Mutating a minibinder against a toxin

A methionine at the very tip of the target chain is the most distinctive residue of this site, meeting the binder through both side-chain packing and a backbone hydrogen bond. The target is a toxin, or possibly one domain of it, and the binder is a 67-residue minibinder.

Target sequence: MGIRWTASAAKHGVDREDALNAILHQIYHVEQFDEPRVDPGTRPDLFIGPARDGLRILEVMAVITPPSDLLIFHVMEARQKILDIAERETEK

Starting binder: QKNAKEEFLKFLESIGKSFVNFMEELGDISPEDMDELFKEVVKILEDGTIEDFYEFLEEFKKRLLND

Here is the predicted structure of the unmutated complex.
């Protein structure tokens, strides 16, 4: 399997284990995250899920390259704006 | 044509469910054992196989039950 982590994924001090837990127990998953503009470029997947303690809710952004590569480049406690987007996309 | 991304996402969900069931079978474990478990699972998902994952879970369970 090919889960990889960039240096930027560690920027906010969230352990890899907590990021993994958030993906495996995801509450929301949004494909093609970011609203399209004139040039949408490559858009990542967004996962919203709990840390191992069940108290913190995390936002995790990753690029999925089939068949089994996942490049995690952003992990932090979920911001309200991101949660609002995730809820809106899930209701569609 | 195969939807490889959808298959990968189903695979992640399956691993997640298997891991939750495994944690429930273990019952109470120490914070130290919990930390070790997650660190090893991360390593296996980085560089290992699904077979390595299930084999590790079985060996980890055997170790705890023998203590």
């Amino acid at each position: 399997m090919g889960i990889r982590w960039t240096a930027s994924a560690a920027k906010h001090g969230v352990d890899r284990e907590d990021a993994l837990n958030a993906i495996l127990h995801q509450i929301y998953h949004v494909e093609q995250f970011d609203e399209p503009r004139v040039d949408p470029g490559t858009r990542p997947d967004l996962f919203i899920g709990p840390a191992r303690d069940g108290l913190r809710i995390l936002e995790v952004m990753a690029v999925i390259t089939p068949p089994s590569d996942l490049l995690i480049f952003h992990v932090m406690e979920a911001r309200q704006k991101i949660l609002d987007i995730a809820e809106r996309e899930t209701e569609k | 044509q195969k939807n490889a991304k959808e298959e990968f996402l189903k695979f992640l969900e399956s691993i997640g469910k298997s891991f939750v069931n495994f944690m429930e079978e273990l019952g109470d474990i120490s914070p130290e054992d919990m930390d070790e478990l997650f660190k090893e699972v991360v390593k296996i998902l980085e560089d290992g196989t699904i077979e390595d994952f299930y084999e590790f879970l079985e060996e980890f369970k055997k170790r705890l039950l023998n203590d």

All structures and effects described here come from a computational model rather than measurement, and real binding may differ.

Two binder helices face the toxin. The first runs from the target's E31, D45 and I64 toward its L24 and H25. The second lies against the target helix bearing E17, L20 and N21 and reaches the stretch from M1 to W5. Each design is made from the working design, the best so far, which is initially the starting binder.

Is tighter or looser binding expected after K5F/F38Q?

Prediction: Much looser. In the working design, K5 on the first helix forms salt bridges with target E31 and D45, while F38 on the second rests against target E17, N21 and R52. The variant cannot be placed reliably, so its contacts are unknown, and neither mutation can be blamed alone.

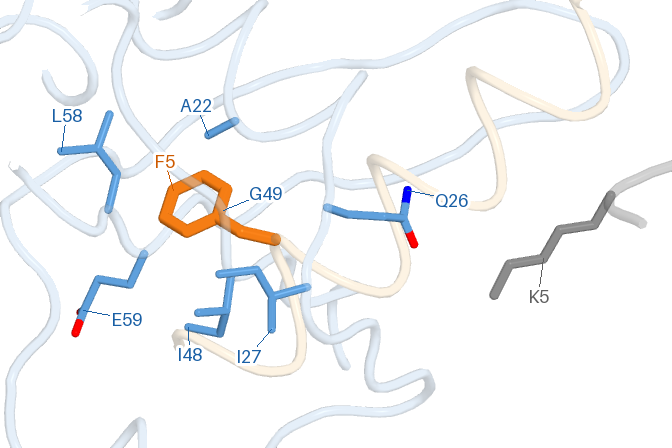
K5F overlaid on the earlier pose, with the old side chain gray, the new one orange and target residues, including Q26, I27 and I48, blue. Each close-up shows one of several predicted models, with close polar atoms joined by dashes; the text goes by what most predictions agree on, which may be fewer bonds.

True or false: the L45R design is predicted to bind less tightly than the working design.

Prediction: True, far less tightly. Binder L45, on the second helix, nestles among target M1, I3 and L20 and shares a backbone hydrogen bond with I3. With arginine, no dependable complex emerges. A long, charged side chain probably suits this greasy patch poorly.

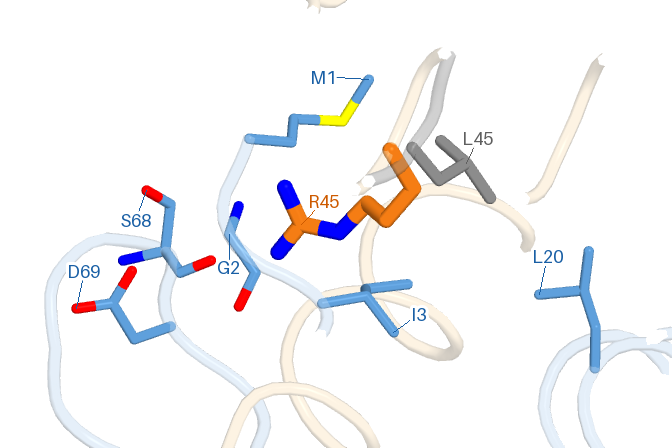
L45R overlaid on the earlier pose, near target M1, I3 and L20.

In brief, what is the expected effect of F38W on binding?

Prediction: It is expected to enhance binding greatly. Tryptophan meets the same target residues as phenylalanine, E17, N21 and R52, and its broader ring may cover them more fully. Elsewhere, binder L12 gains contact with target I23 and F47. F38W is carried forward.

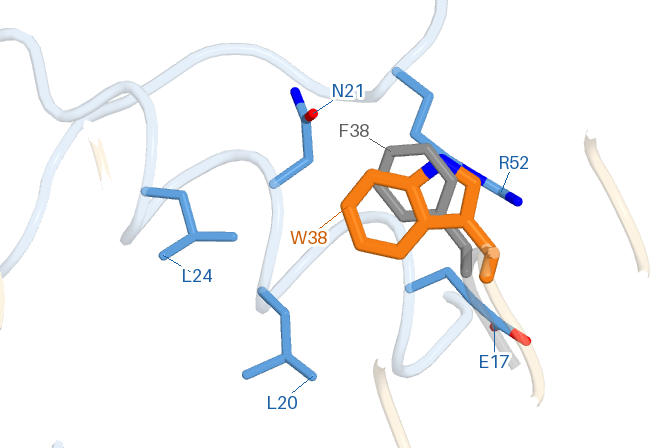
F38W beside target E17, N21 and R52.

How does F19S/W38D affect the computed affinity for the target?

Prediction: Affinity decreases sharply. The binder gives up F19, a first-helix ring lying against target L24 and H25, along with the tryptophan over target E17, N21 and R52. The resulting pose is uncertain. Lost packing and a negative charge near target E17 are both plausible causes.

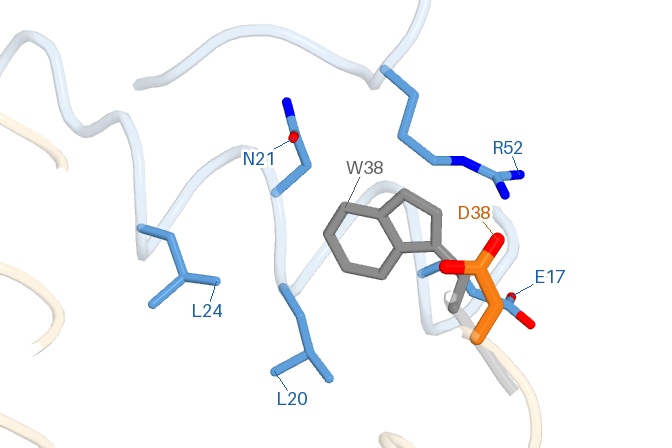
W38D overlaid on the earlier pose, near target E17, N21 and R52.

Tighter or looser modelled binding after L45E?

Prediction: Far looser. Glutamate replaces the leucine lodged against target M1, I3 and L20, and the binder again finds no trustworthy placement. Since both charges fare badly here, the position appears to need a nonpolar side chain.

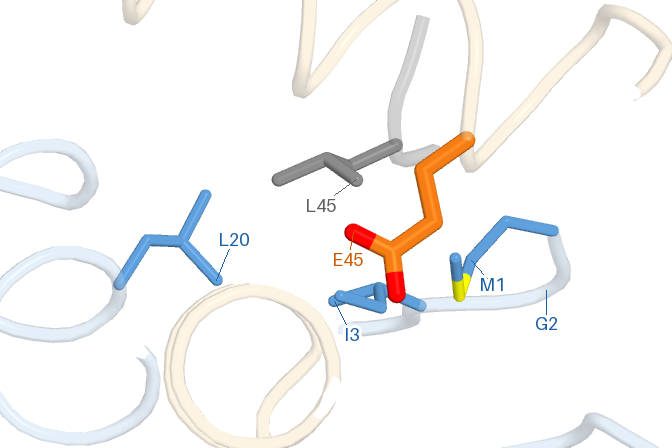
L45E overlaid on the earlier pose, near target M1, I3 and L20.

True or false: F11I/W38M is expected to loosen binding relative to the working design.

Prediction: False; it tightens binding. On the first helix, F11 leans on target M1, whereas isoleucine makes no lasting contact. The flexible methionine at binder position 38 keeps the tryptophan's partners and adds target L20. Nearby, binder M34 reaches target R52, and binder D35 forms a salt bridge with it. The credit cannot be divided, and both mutations are kept.

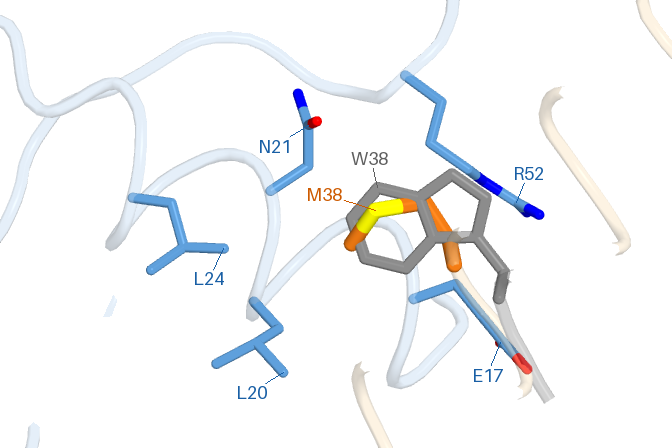
W38M among target E17, L20, N21 and R52.

Could you say briefly what F19L/M38W is expected to do to binding?

Prediction: It should enhance binding. Leucine at binder position 19 only grazes target L24, where phenylalanine lay against both L24 and H25. The returning tryptophan trades target L20 for L24, and binder L12 also reaches L24. Perhaps the smaller leucine lets its neighbours settle around that residue, though no design isolates this. Both mutations join the working design.

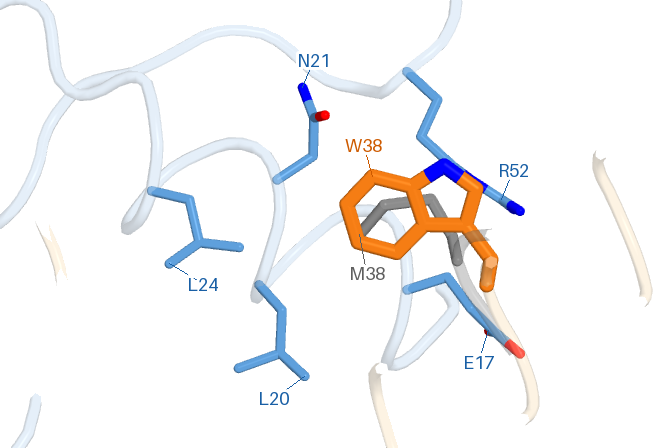
M38W among target E17, N21, L24 and R52.

What effect does K5W/I44L have on predicted affinity?

Prediction: Affinity falls steeply. The new tryptophan hydrogen-bonds to target D45 and touches I64 and L70, but cannot replace lysine's salt bridges to target E31 and D45. Binder F8 also loses target I64. Position 44, on the second helix, only skims target M1 either way, so the lost charge is the likelier cause.

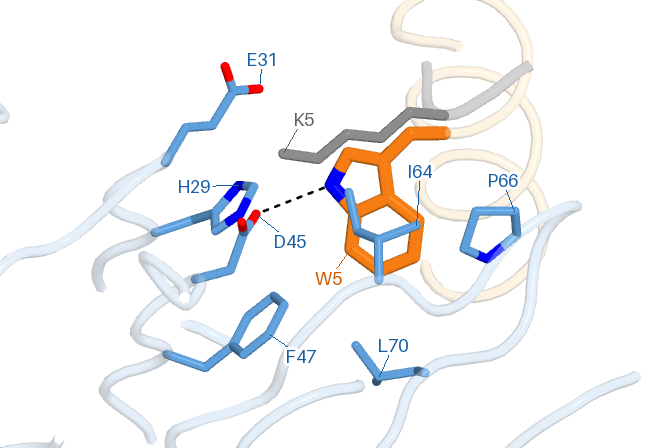
K5W near target E31, D45, I64 and L70.

Is binding predicted to be tighter or looser after V20N?

Prediction: Neither, really. Binder V20, on the first helix, just brushes target H25, and asparagine makes a hydrogen bond to it. That bond may merely replace one with water. The working design keeps valine.

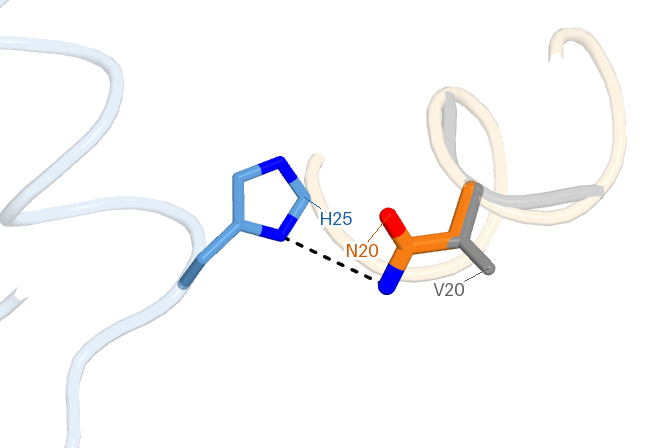
V20N beside target H25.

True or false: the W38T design is modelled to bind less tightly than the working design.

Prediction: True, it binds less tightly. Tryptophan spans target E17, N21, L24 and R52, while threonine reaches only E17. Binder L45 picks up target L24, but this apparently does not make up for the missing ring.

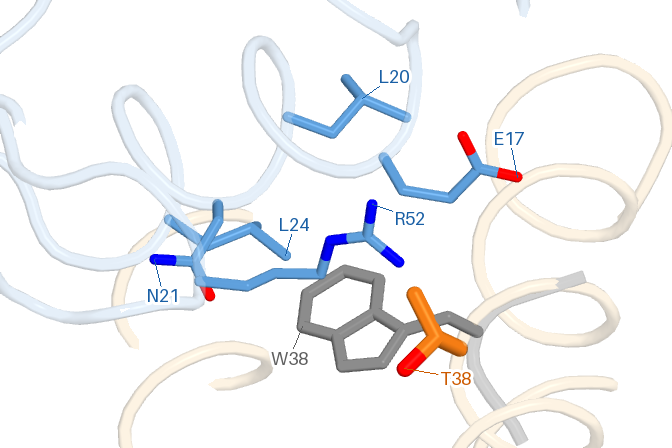
W38T with target E17, N21, L24 and R52.

How is I11Y expected to affect binding?

Prediction: It is expected to diminish binding. Tyrosine presses against target M1, which isoleucine hardly reaches, but binder I15 loses its own hold on M1. A ring at position 11 may compete with I15, although the starting binder accommodates both F11 and I15 there, so the explanation is incomplete.

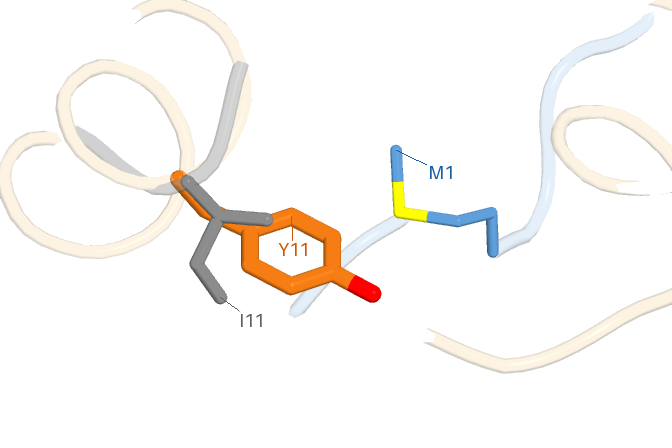
I11Y beside target M1.

How does computed affinity respond to L9F/T49V?

Prediction: Affinity decreases greatly. Phenylalanine on the first helix keeps leucine's contacts with target H29 and F47 and adds I64, but the binder shifts and its L45 parts from target M1. Binder loop position 49 stays at the fringe of M1. The ring may be too bulky, though the loop mutation could contribute.

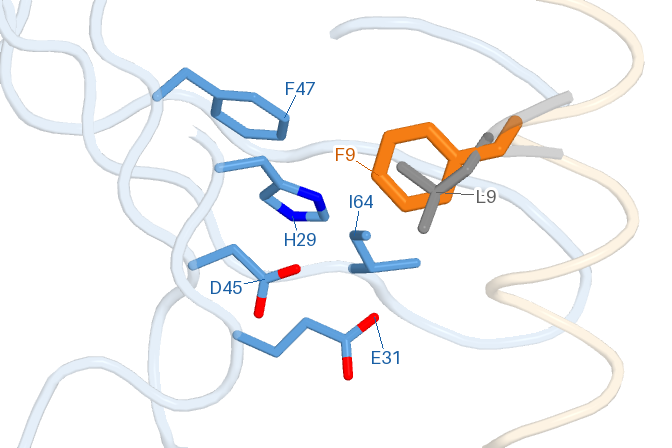
L9F near target H29, F47 and I64.

Should we expect tighter or looser binding after K5L/K39H?

Prediction: Much looser. Leucine still meets target I64 but forfeits the salt bridges to E31 and D45, and binder F8 again loses I64. On the second helix, histidine drops the faint contact K39 has with target E17. Suspicion falls mainly on position 5, without proof from this pair.

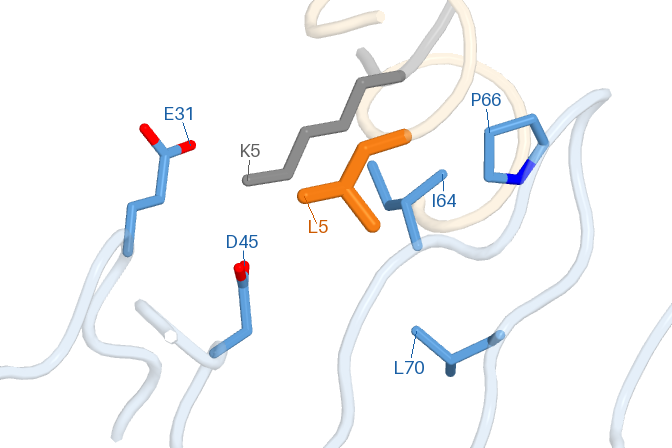
K5L near target E31, D45 and I64.

True or false: V20D weakens predicted binding compared with the working design.

Prediction: False; binding is roughly equal. Aspartate turns valine's glancing contact with target H25 into closer packing and a hydrogen bond, and binder K39 gains a salt bridge to target E17. As with asparagine, the added polar contacts bring no clear benefit, and valine stays.

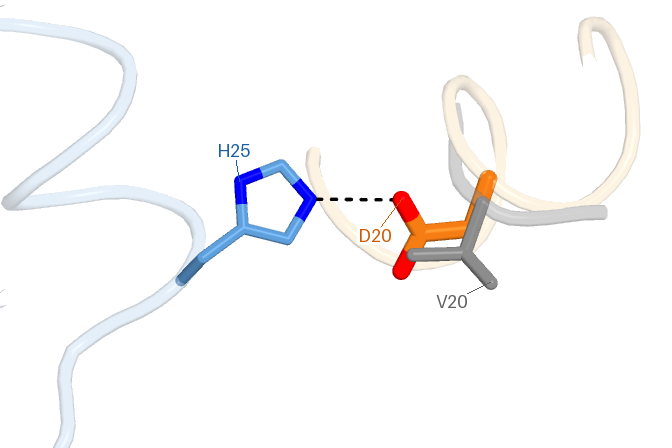
V20D beside target H25.

A short answer, please: what is the expected effect of E46H?

Prediction: Essentially no effect on binding. Binder E46, on the second helix, hydrogen-bonds to target W5 and pairs with the charge of target R16. Histidine instead lies against target R4 and hydrogen-bonds to it. One set of contacts seems to offset the other, and E46 remains.

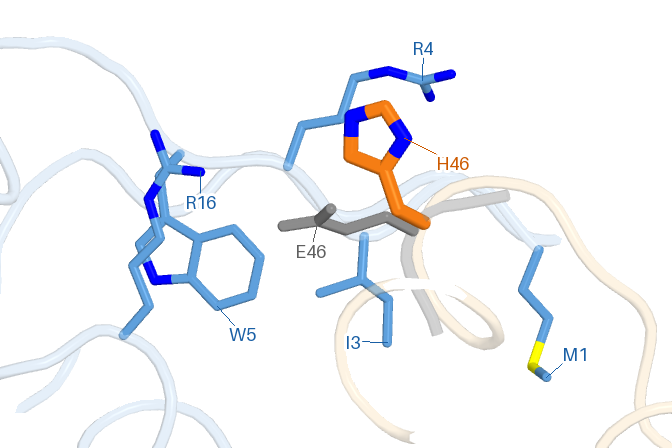
E46H near target R4, W5 and R16.

What does K5G do to modelled affinity?

Prediction: Affinity decreases. Glycine loses the salt bridges to target E31 and D45 and only grazes I64 and P66. Binder F8 also leaves target I64, and binder L9 leaves target H29. This lone mutation shows that the lysine matters, probably through its charge, although glycine can also destabilize a helix.

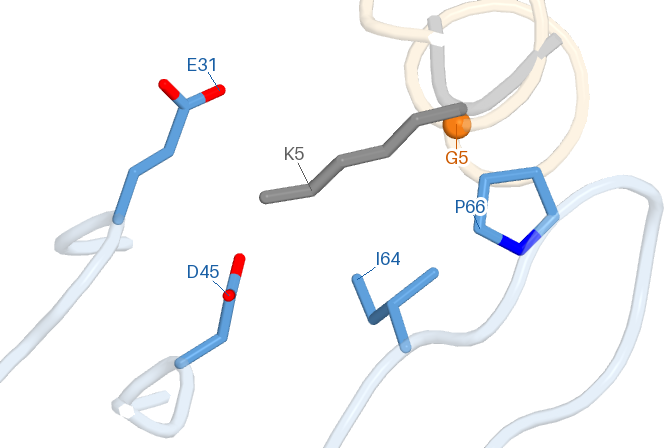
K5G near target E31, D45, I64 and P66.

Tighter or looser predicted binding after L19E/L45D?

Prediction: Far looser. Acids replace a binder leucine at the edge of target L24 and another set against target M1, I3 and L20. No reliable bound arrangement results. The other charged variants suggest that L45D could be enough, but the share of L19E is unknown.

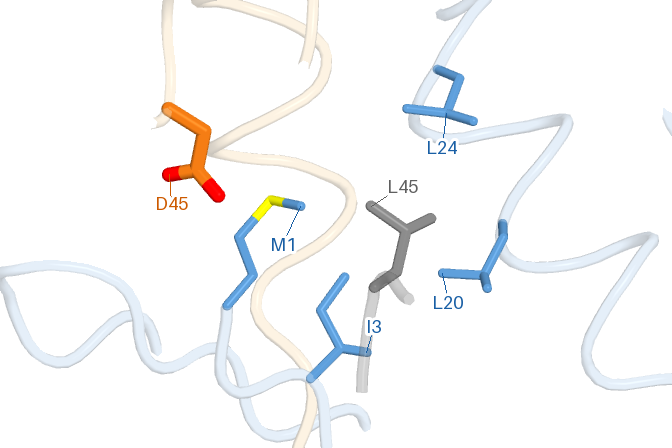
L45D overlaid on the earlier pose, near target M1, I3, L20 and L24.

True or false: the F8L/W38Y design is expected to bind less tightly than the working design.

Prediction: True, its binding is weaker. Binder F8, on the first helix, sits against target I64, S68 and L70, which leucine only skims. Tyrosine at binder position 38 gains a hydrogen bond to target N21 but loses L24. Either smaller side chain could account for the decline.

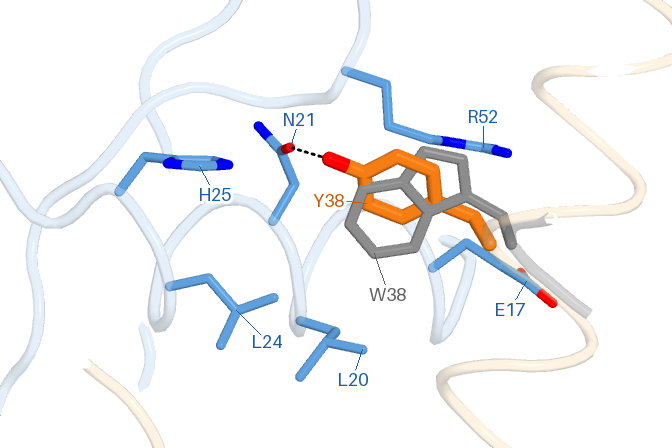
W38Y among target E17, N21, L24 and R52.

Briefly, what change in binding is expected from L9Q/I15Y?

Prediction: Binding should diminish greatly. Glutamine exchanges leucine's packing against target H29 and F47 for a hydrogen bond to Q26. Further along the first helix, tyrosine keeps isoleucine's contact with target M1 but loses L24. Binder K5 also loses its salt bridge to target E31. Poorer nonpolar packing is a likely cause, with neither mutation tested alone.

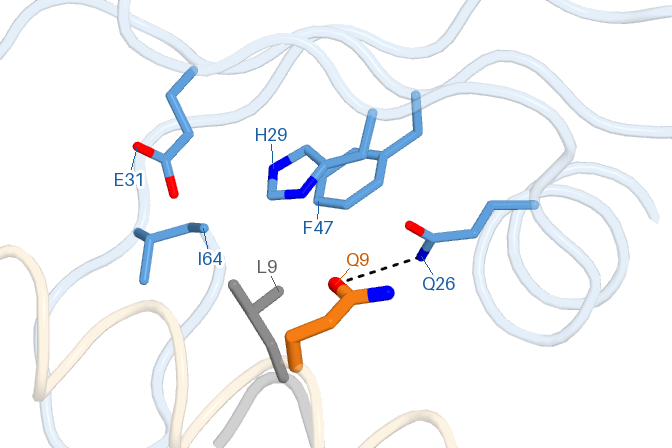
L9Q near target Q26, H29, E31 and F47.

The best design overall is the starting binder with F11I/F19L/F38W. It is predicted to bind far better than the start, and its interface is modelled with confidence.

Final binder: QKNAKEEFLKILESIGKSLVNFMEELGDISPEDMDELWKEVVKILEDGTIEDFYEFLEEFKKRLLND

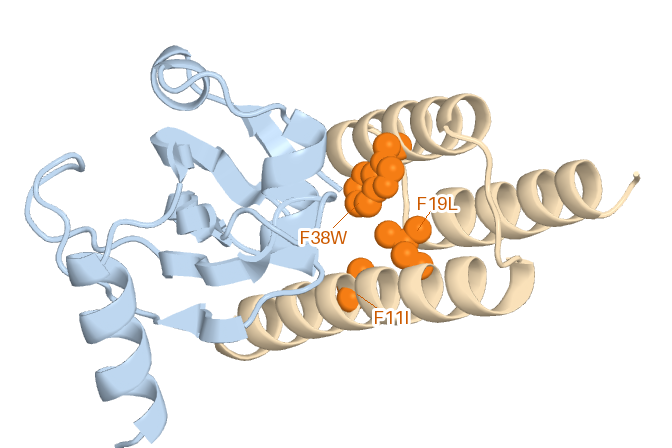
The whole final complex, with the target pale blue, the binder pale orange and the side chains that differ from the start as orange spheres.

What does this target want from a binder?

On the binder's first helix, the predictions favor lysine at position 5, facing target E31 and D45, followed by a nonpolar stripe. There, F8 meets target I64 and L70, L9 meets target H29 and F47, and L12 and I15 gather around target L24. On the second helix they favor a large side chain at 38, with tryptophan in the best design and methionine also workable, and leucine at 45 against target M1, I3 and L20. Binder V42 adds packing, while the backbones of binder L45 and G48 hydrogen-bond to target I3 and M1, respectively.

Binder positions 20 and 46 tolerate the polar replacements tried, and the best design has aliphatic residues rather than rings at 11 and 19. The predictions argue against a charge at 45, a small polar residue at 38 and the loss of K5. Less certainly, since the evidence comes from paired mutations, they also disfavor shrinking F8 or making L9 bulkier or polar.